How can a small helical protein grip a patch of loops that offers mostly hydrocarbon and aromatic rings, with few side chains able to form hydrogen bonds? That is the problem posed by this site on a cupredoxin family copper-binding protein from the Terrabacteria group.

Target sequence: MVLLAGCRAPAPTPTPQPSPTATLAPTPGPSPTAAPTSPPTPAPSAQQVSIEGFAFSPQTITVARGTTVVLTNKDAVPHTVTSDDSVFDSGSLAQGATYSYIFDQSGTFTYYCAFHPYMKGTVIVQ

Starting minibinder, 63 residues: SYKAIVYALEILYAKGKLSREDKEKAYAYLKRVLEEYKDDEDNRNFYEITEWLYNGIKKELGL

Predicted starting complex, target first:
């Protein structure tokens, strides 16, 4: 089983509807520190990277093992996400296309765009 | 070199800063670059992005 390898769960997915409703019934009153009930962290365990202006942004990220990194090409020009050590390669990403990779091993992973080799990025996995 | 000029054209194209006249000049230039590199396996990625730019400009010129 590979949750740490990123394939454990066929995504439980779809249900994270924002809520509207029932979960709040239990503490309608004064929330001692409103924080406990509402931090809107609908964040999946995913980290976003934009490919824009011929650059990866942020250029360096640090994530926990098991984090999915999602890269989105916002440039009109195609780009790739190509690892230096051949661990991952998106192939050509047209404008608006995304590439996702699950980093389940600690280490430092560098990558570049094969069309524009001066574009470089780094993922540090702790 | 061919590569430096093509990369500059890509940036200008992506930013919408090529006039129609500039697009016509770029089109002719890129056609020559593609012919020069068509069988160059060591530069396959450069050829691919150059071809993408050439075809994009060709479409915008209506050719």
């Amino acid at each position: 089983m590979v949750l740490l390898a990123g394939c454990r769960a066929p995504a439980p997915t779809p249900t994270p509807q924002p809520s509207p409703t029932a979960t709040l019934a239990p503490t309608p009153g004064p929330s001692p520190t409103a924080a406990p009930t509402s931090p809107p962290t609908p964040a999946p365990s995913a980290q976003q990277v934009s490919i824009e202006g011929f650059a990866f942004s942020p250029q360096t990220i640090t994530v926990a093992r098991g984090t999915t990194v999602v890269l989105t090409n916002k440039d009109a020009v195609p780009h790739t996400v190509t690892s230096d050590d051949s661990v991952f390669d998106s192939g050509s990403l047209a404008q608006g296309a995304t590439y996702s990779y699950i980093f389940d091993q600690s280490g430092t992973f560098t990558y570049y765009c094969a069309f524009h080799p001066y574009m470089k990025g780094t993922v540090i996995v702790q | 070199s061919y590569k430096a000029i093509v990369y500059a054209l890509e940036i200008l194209y992506a930013k919408g800063k090529l006039s129609r006249e500039d697009k016509e000049k770029a089109y002719a230039y890129l056609k020559r670059v593609l012919e020069e590199y068509k069988d160059d396996e060591d530069n396959r990625n450069f050829y691919e992005i150059t071809e993408w730019l050439y075809n994009g400009i060709k479409k915008e010129l209506g050719l």

The binder meets the site with helices 1 and 3. All structures here are predicted, and each effect comes from comparing computed interfaces, not from measurement.

Problem: Binder Ile11, in helix 1, rests against target Phe54. What does I11T do?

Solution: It is predicted to diminish binding, so the starting design remains the running best. Thr11 only grazes Phe54, probably because a smaller, more polar side chain covers the ring poorly.

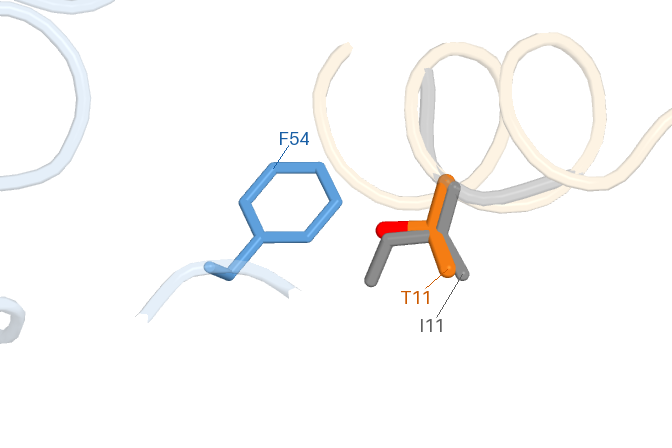
I11T beside target Phe54, with the old side chain gray, the new one orange and the target blue. Only one of the repeated predictions is pictured each time, with dashes for its possible hydrogen bonds; a bond that most other predictions lack is treated as absent in the text.

Problem: Binder Glu10, in helix 1, hydrogen-bonds to target His116, while Trp52, in helix 3, covers target Ala76, Val77 and Pro78. How does E10M/W52M fare?

Solution: Predicted binding is much weaker, and the design is dropped. The binder cannot be placed reliably. Losing the hydrogen bond, the broad indole ring or both could be responsible.

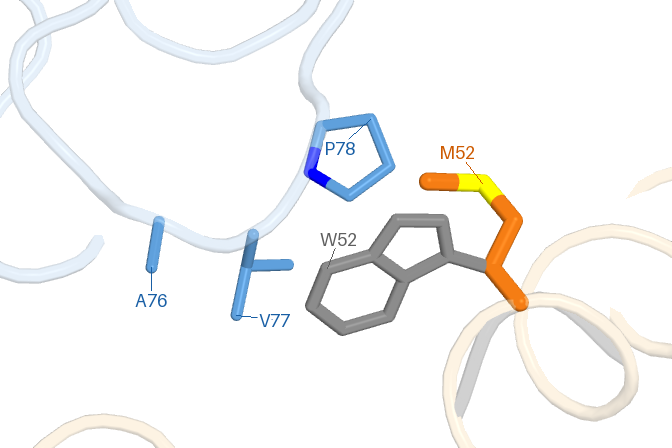
W52M overlaid on the earlier pose, with target Ala76, Val77 and Pro78.

Problem: E10R/I11V alters the binder's partners for target His116 and Phe54. What follows?

Solution: The design underperforms badly in silico and is set aside. No dependable pose emerges. Charge reversal and a shorter hydrophobic side chain arrive together, so neither can be blamed alone.

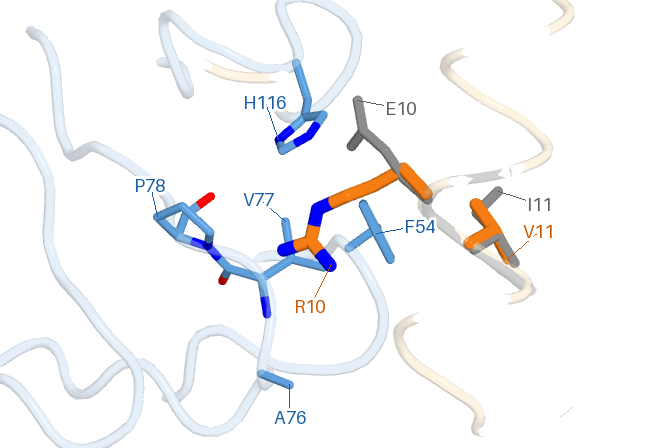
E10R/I11V overlaid on the earlier pose, near target Phe54, Val77 and His116.

Problem: Binder Ala14, in helix 1, lightly brushes target Phe54 and Val77. What is expected of A14P?

Solution: It is expected to reduce affinity sharply and is rejected. The binding geometry becomes uncertain. Proline lacks the backbone NH that a helix needs and may distort this one.

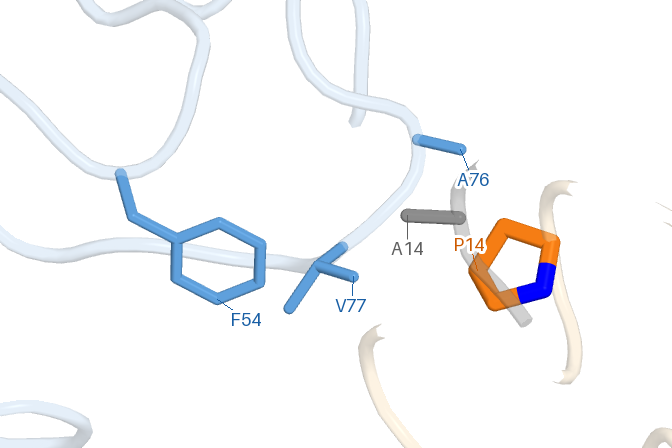
A14P with target Phe54, Ala76 and Val77.

Problem: In binder helix 3, Glu48 lies against target Phe115, and Ile49 nestles among target Val77, Pro78, Phe115 and His116. What about E48K/I49M?

Solution: Predicted binding is weaker, leaving the running best unchanged. Lys48 hardly reaches Phe115, and Met49 keeps Phe115 and His116 but loses Val77 and Pro78. Unbranched methionine may fit less snugly, though the charge reversal could also contribute.

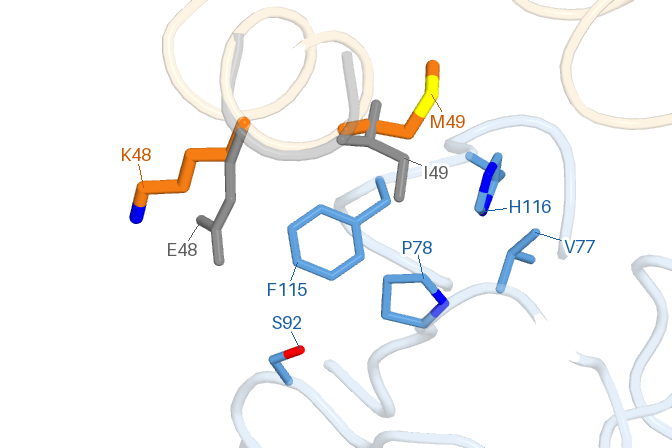
E48K/I49M with target Val77, Pro78, Phe115 and His116.

Problem: Binder Asn45, early in helix 3, contacts target Ala114. What does N45K do?

Solution: It is predicted to boost binding greatly, and this design becomes the running best. Lys45 keeps Ala114 and also reaches target Phe115. Its long hydrocarbon stem probably lies along the nonpolar surface while its charged tip stays hydrated.

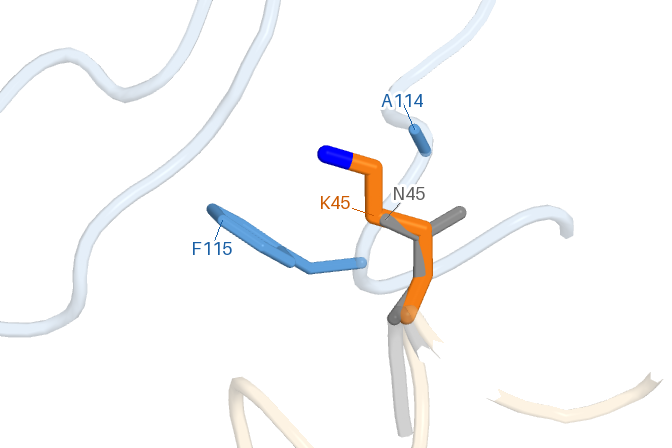
N45K with target Ala114 and Phe115.

Problem: With Lys45 in place, binder Glu10 touches target Phe54 and hydrogen-bonds to His116. Binder Lys59, in helix 3, has no lasting target contact. How does E10Q/K59E compare?

Solution: The pair is predicted to be tolerated, with no clear change, and is not carried forward. Gln10 retains the hydrogen bond but leaves Phe54, and binder Tyr7 loses a contact with target Tyr118. An amide can apparently stand in for the carboxylate.

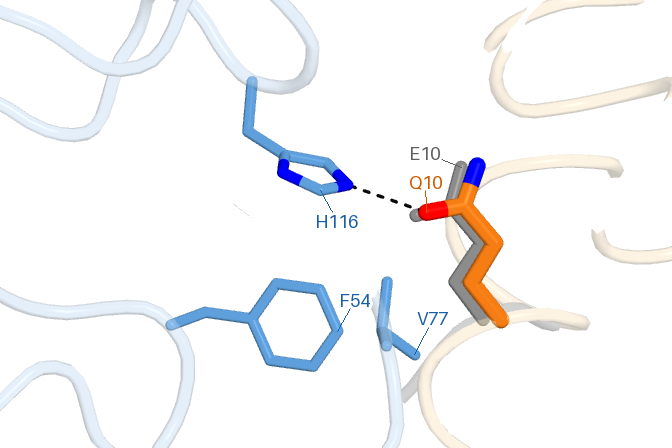
E10Q with target Phe54, Val77 and His116.

Problem: Binder Trp52 spans target Ala76, Val77 and Pro78. What happens with W52F?

Solution: Predicted binding is far weaker, so tryptophan stays. Phe52 touches the same residues, while elsewhere binder Glu10 and Ala14 gain contacts and Tyr7 loses target Tyr118. These shifts do not readily explain the drop, but the larger indole may cover the loop more completely.

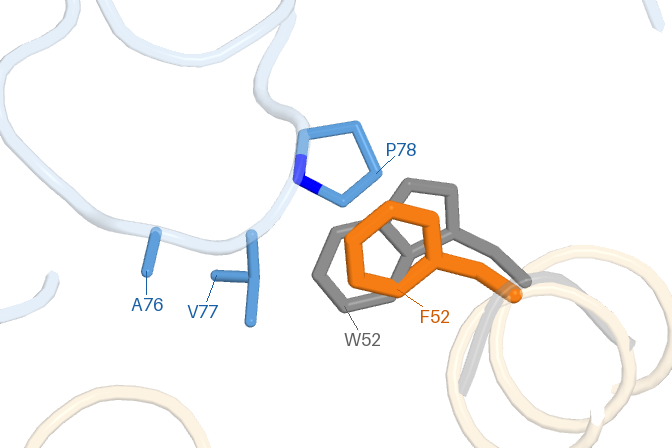
W52F overlaid in the new pose, with target Ala76, Val77 and Pro78.

Problem: Binder Glu10 still meets target Phe54 and His116. What does E10Q do alone?

Solution: Predicted binding is essentially unchanged, and the running best keeps Glu10. Again the His116 hydrogen bond survives, while the Phe54 contact and binder Tyr7's contact with target Tyr118 disappear. Hydrogen bonding seems to matter more here than negative charge.

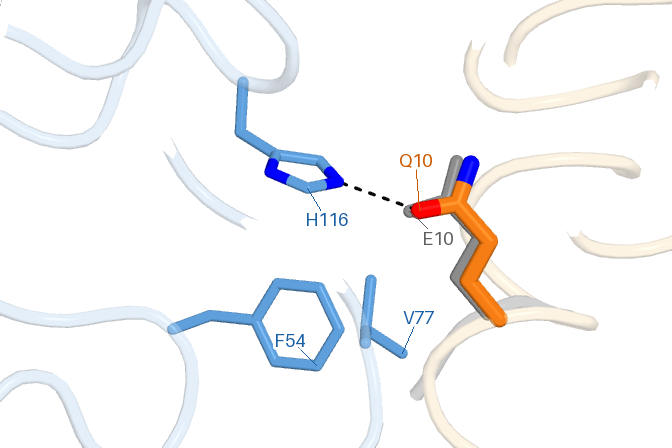
E10Q beside target Phe54, Val77 and His116.

Problem: Binder Ile11 leans on target Phe54. How does I11G fare?

Solution: The mutation is predicted to be severely damaging and is discarded. Gly11 scarcely meets Phe54, and a new hydrogen bond from binder Tyr7 to the backbone of target Phe115 does not compensate. As with threonine, lost hydrophobic bulk is a likely cause, and glycine may also loosen the helix.

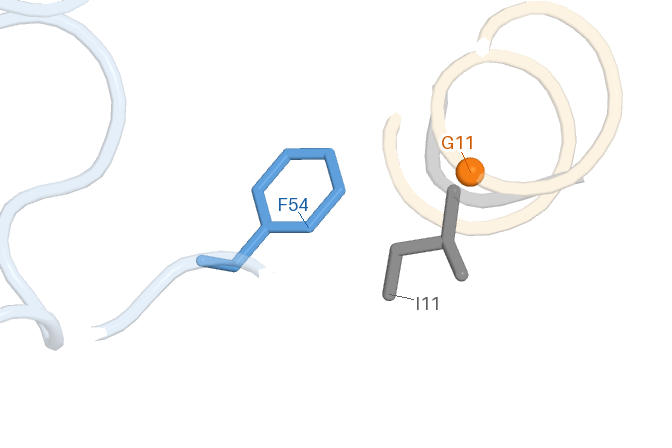
I11G with target Phe54.

Problem: Binder Ile49 contacts target Val77, Pro78, Phe115 and His116. What comes of swapping in its isomer with I49L?

Solution: This is expected to reduce affinity, so isoleucine remains. Leu49 holds Pro78 and Phe115 but gives up Val77 and His116. Since the two side chains are equal in size, isoleucine's branching near the backbone probably suits the site better, which also fits the methionine design.

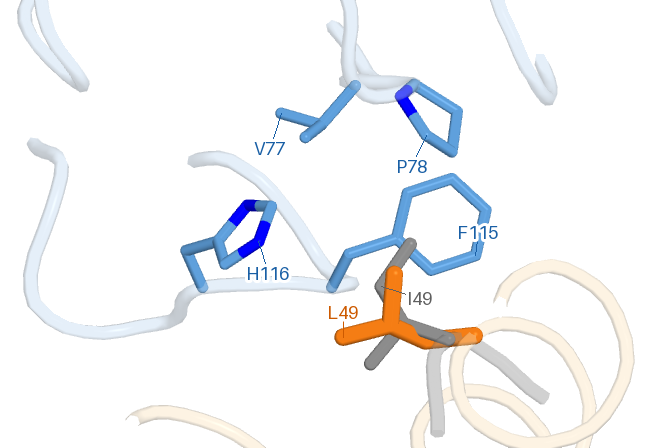
I49L with target Val77, Pro78, Phe115 and His116.

Problem: Binder Ala14 skims target Phe54, Ala76 and Val77, and binder Glu48 rests on target Phe115. What does A14L/E48K do?

Solution: In silico, it underperforms the running best by a wide margin and is dropped. There is no trustworthy pose to inspect. Leucine may crowd a space suited to alanine, but its effect cannot be separated from that of Lys48.

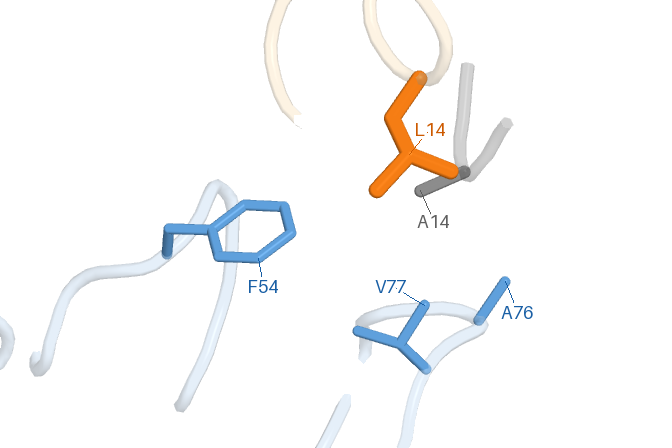
A14L with target Phe54, Ala76 and Val77.

Problem: Binder Lys45 lies across target Ala114 and Phe115. What is the effect of K45Y?

Solution: It is predicted to diminish binding greatly, and lysine is retained. Tyr45 touches both residues, although binder Glu10 slips off target Phe54. Simply reaching Phe115 appears insufficient, so lysine's flexibility or positive charge may matter.

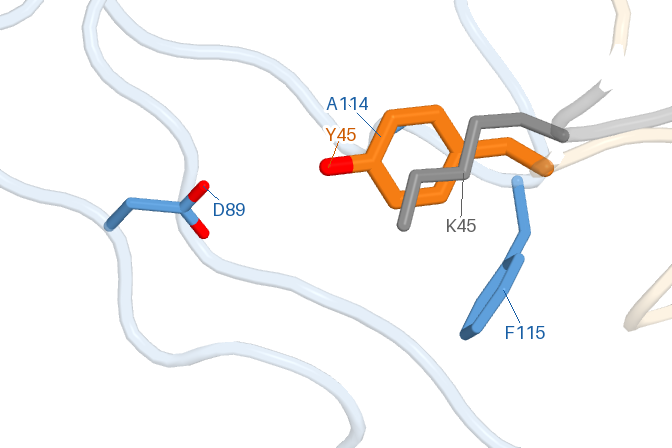
K45Y with target Asp89, Ala114 and Phe115.

Problem: Binder Glu10 sits against target Phe54 and hydrogen-bonds to His116. How does E10K compare?

Solution: A large reduction in affinity is expected, so the mutation is not kept. The binder finds no reliable placement. Unlike glutamate and glutamine, charged lysine cannot accept a hydrogen bond, which may leave His116 without a suitable partner.

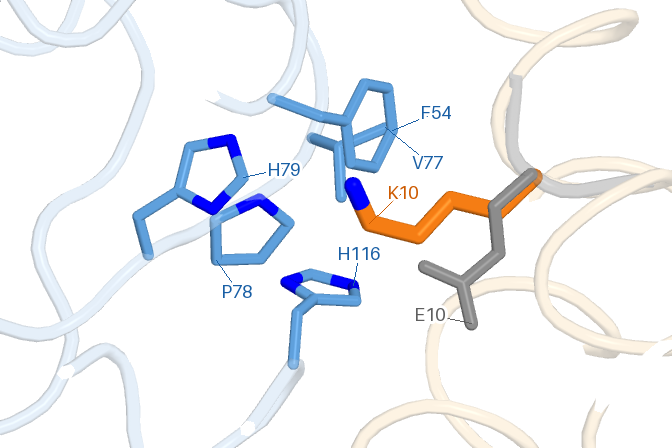
E10K overlaid on the earlier pose, near target Phe54, His79 and His116.

Problem: E10F/I49L changes binder Glu10, which meets target Phe54 and His116, and binder Ile49, which meets target Val77, Pro78, Phe115 and His116. What results?

Solution: The combination is predicted to be highly damaging and is rejected. Its pose is unresolved. I49L alone cost less, suggesting that phenylalanine adds harm, plausibly by replacing a hydrogen-bonding group with a bulky ring.

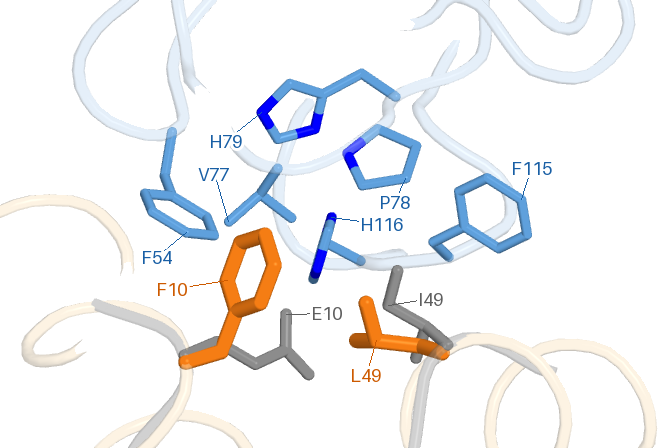
E10F/I49L overlaid on the earlier pose, near target Phe54, Val77, Pro78, Phe115 and His116.

Problem: Binder Lys45 contacts target Ala114 and Phe115. What happens with K45E?

Solution: Predicted binding is much weaker, and Lys45 stays. Glu45 touches only Ala114, as asparagine did. Its shorter reach, its negative charge or both may account for the loss.

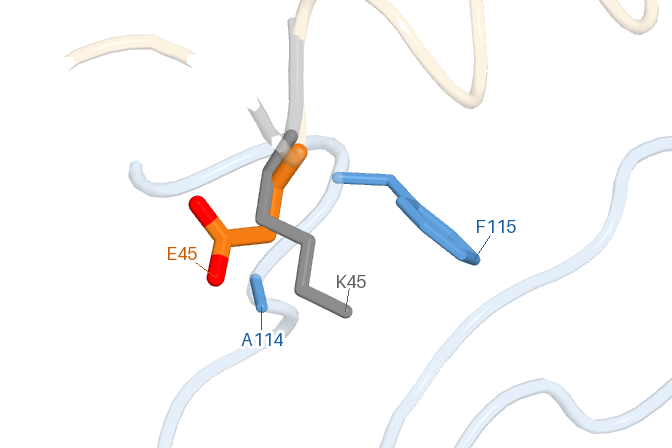
K45E with target Ala114 and Phe115.

Problem: What does E10R do alone, replacing the binder glutamate that touches target Phe54 and His116?

Solution: The design underperforms heavily in silico and is set aside. No convincing pose is found. Arginine, like lysine, is a long, positive hydrogen-bond donor, supporting the inference that this position needs an acceptor.

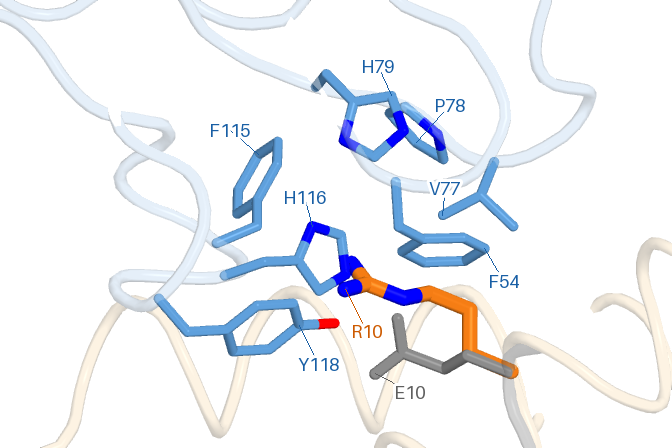
E10R overlaid on the earlier pose, near target Phe54, His116 and Tyr118.

Problem: Neither binder Asn43, in a loop, nor Gly56, in helix 3, contacts the target consistently. How does N43Y/G56E fare?

Solution: It outperforms the running best in silico and takes its place. Neither new residue makes a lasting target contact, so direct contacts do not explain the gain. Glutamate may steady the helix better than glycine, but neither mutation can be credited alone.

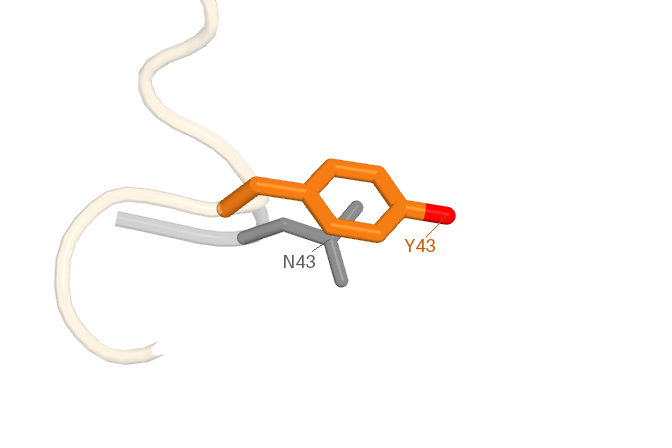
N43Y, with no target residue close enough to be drawn.

The best design overall carries N43Y/N45K/G56E, and its predicted binding is far stronger than that of the start, with a confidently modelled interface.

Final sequence: SYKAIVYALEILYAKGKLSREDKEKAYAYLKRVLEEYKDDEDYRKFYEITEWLYNEIKKELGL

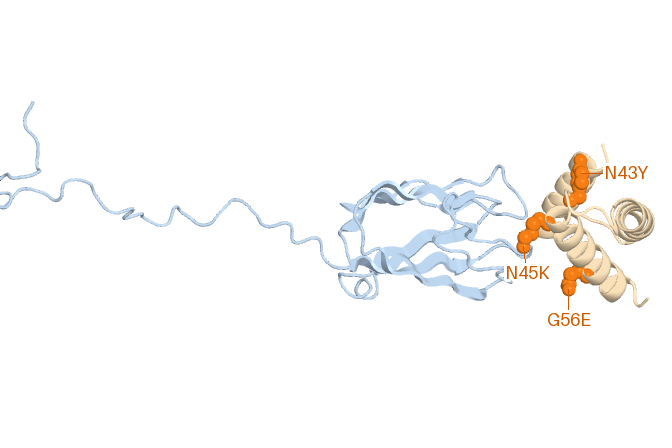
The whole final complex, with the target pale blue, the binder pale orange and side chains that differ from the start as orange spheres.

For this target, the predictions favor closely fitted nonpolar contacts around a hydrogen bond to its His116. On binder helix 1, that means an acceptor at position 10, glutamate or glutamine, and hydrophobic bulk such as isoleucine at 11 against target Phe54. A small alanine at 14 also meets Phe54. Binder Tyr7 lies against target His116 and Tyr118, though no substitute is tested.

On helix 3, the predictions favor a long, flexible, positive lysine at 45 over target Ala114 and Phe115, a branched isoleucine at 49 among target Val77, Pro78 and Phe115, and a broad tryptophan at 52 over Val77 and Pro78. Binder Glu48 also contacts Phe115, but is never varied alone. Binder Tyr43 and Glu56 are predicted to be advantageous as a pair.

The predictions argue against positive residues at binder position 10, and probably nonpolar ones too. They also disfavor threonine or glycine at 11, proline at 14, tyrosine or glutamate at 45, and even the conservative swaps to leucine at 49 and phenylalanine at 52.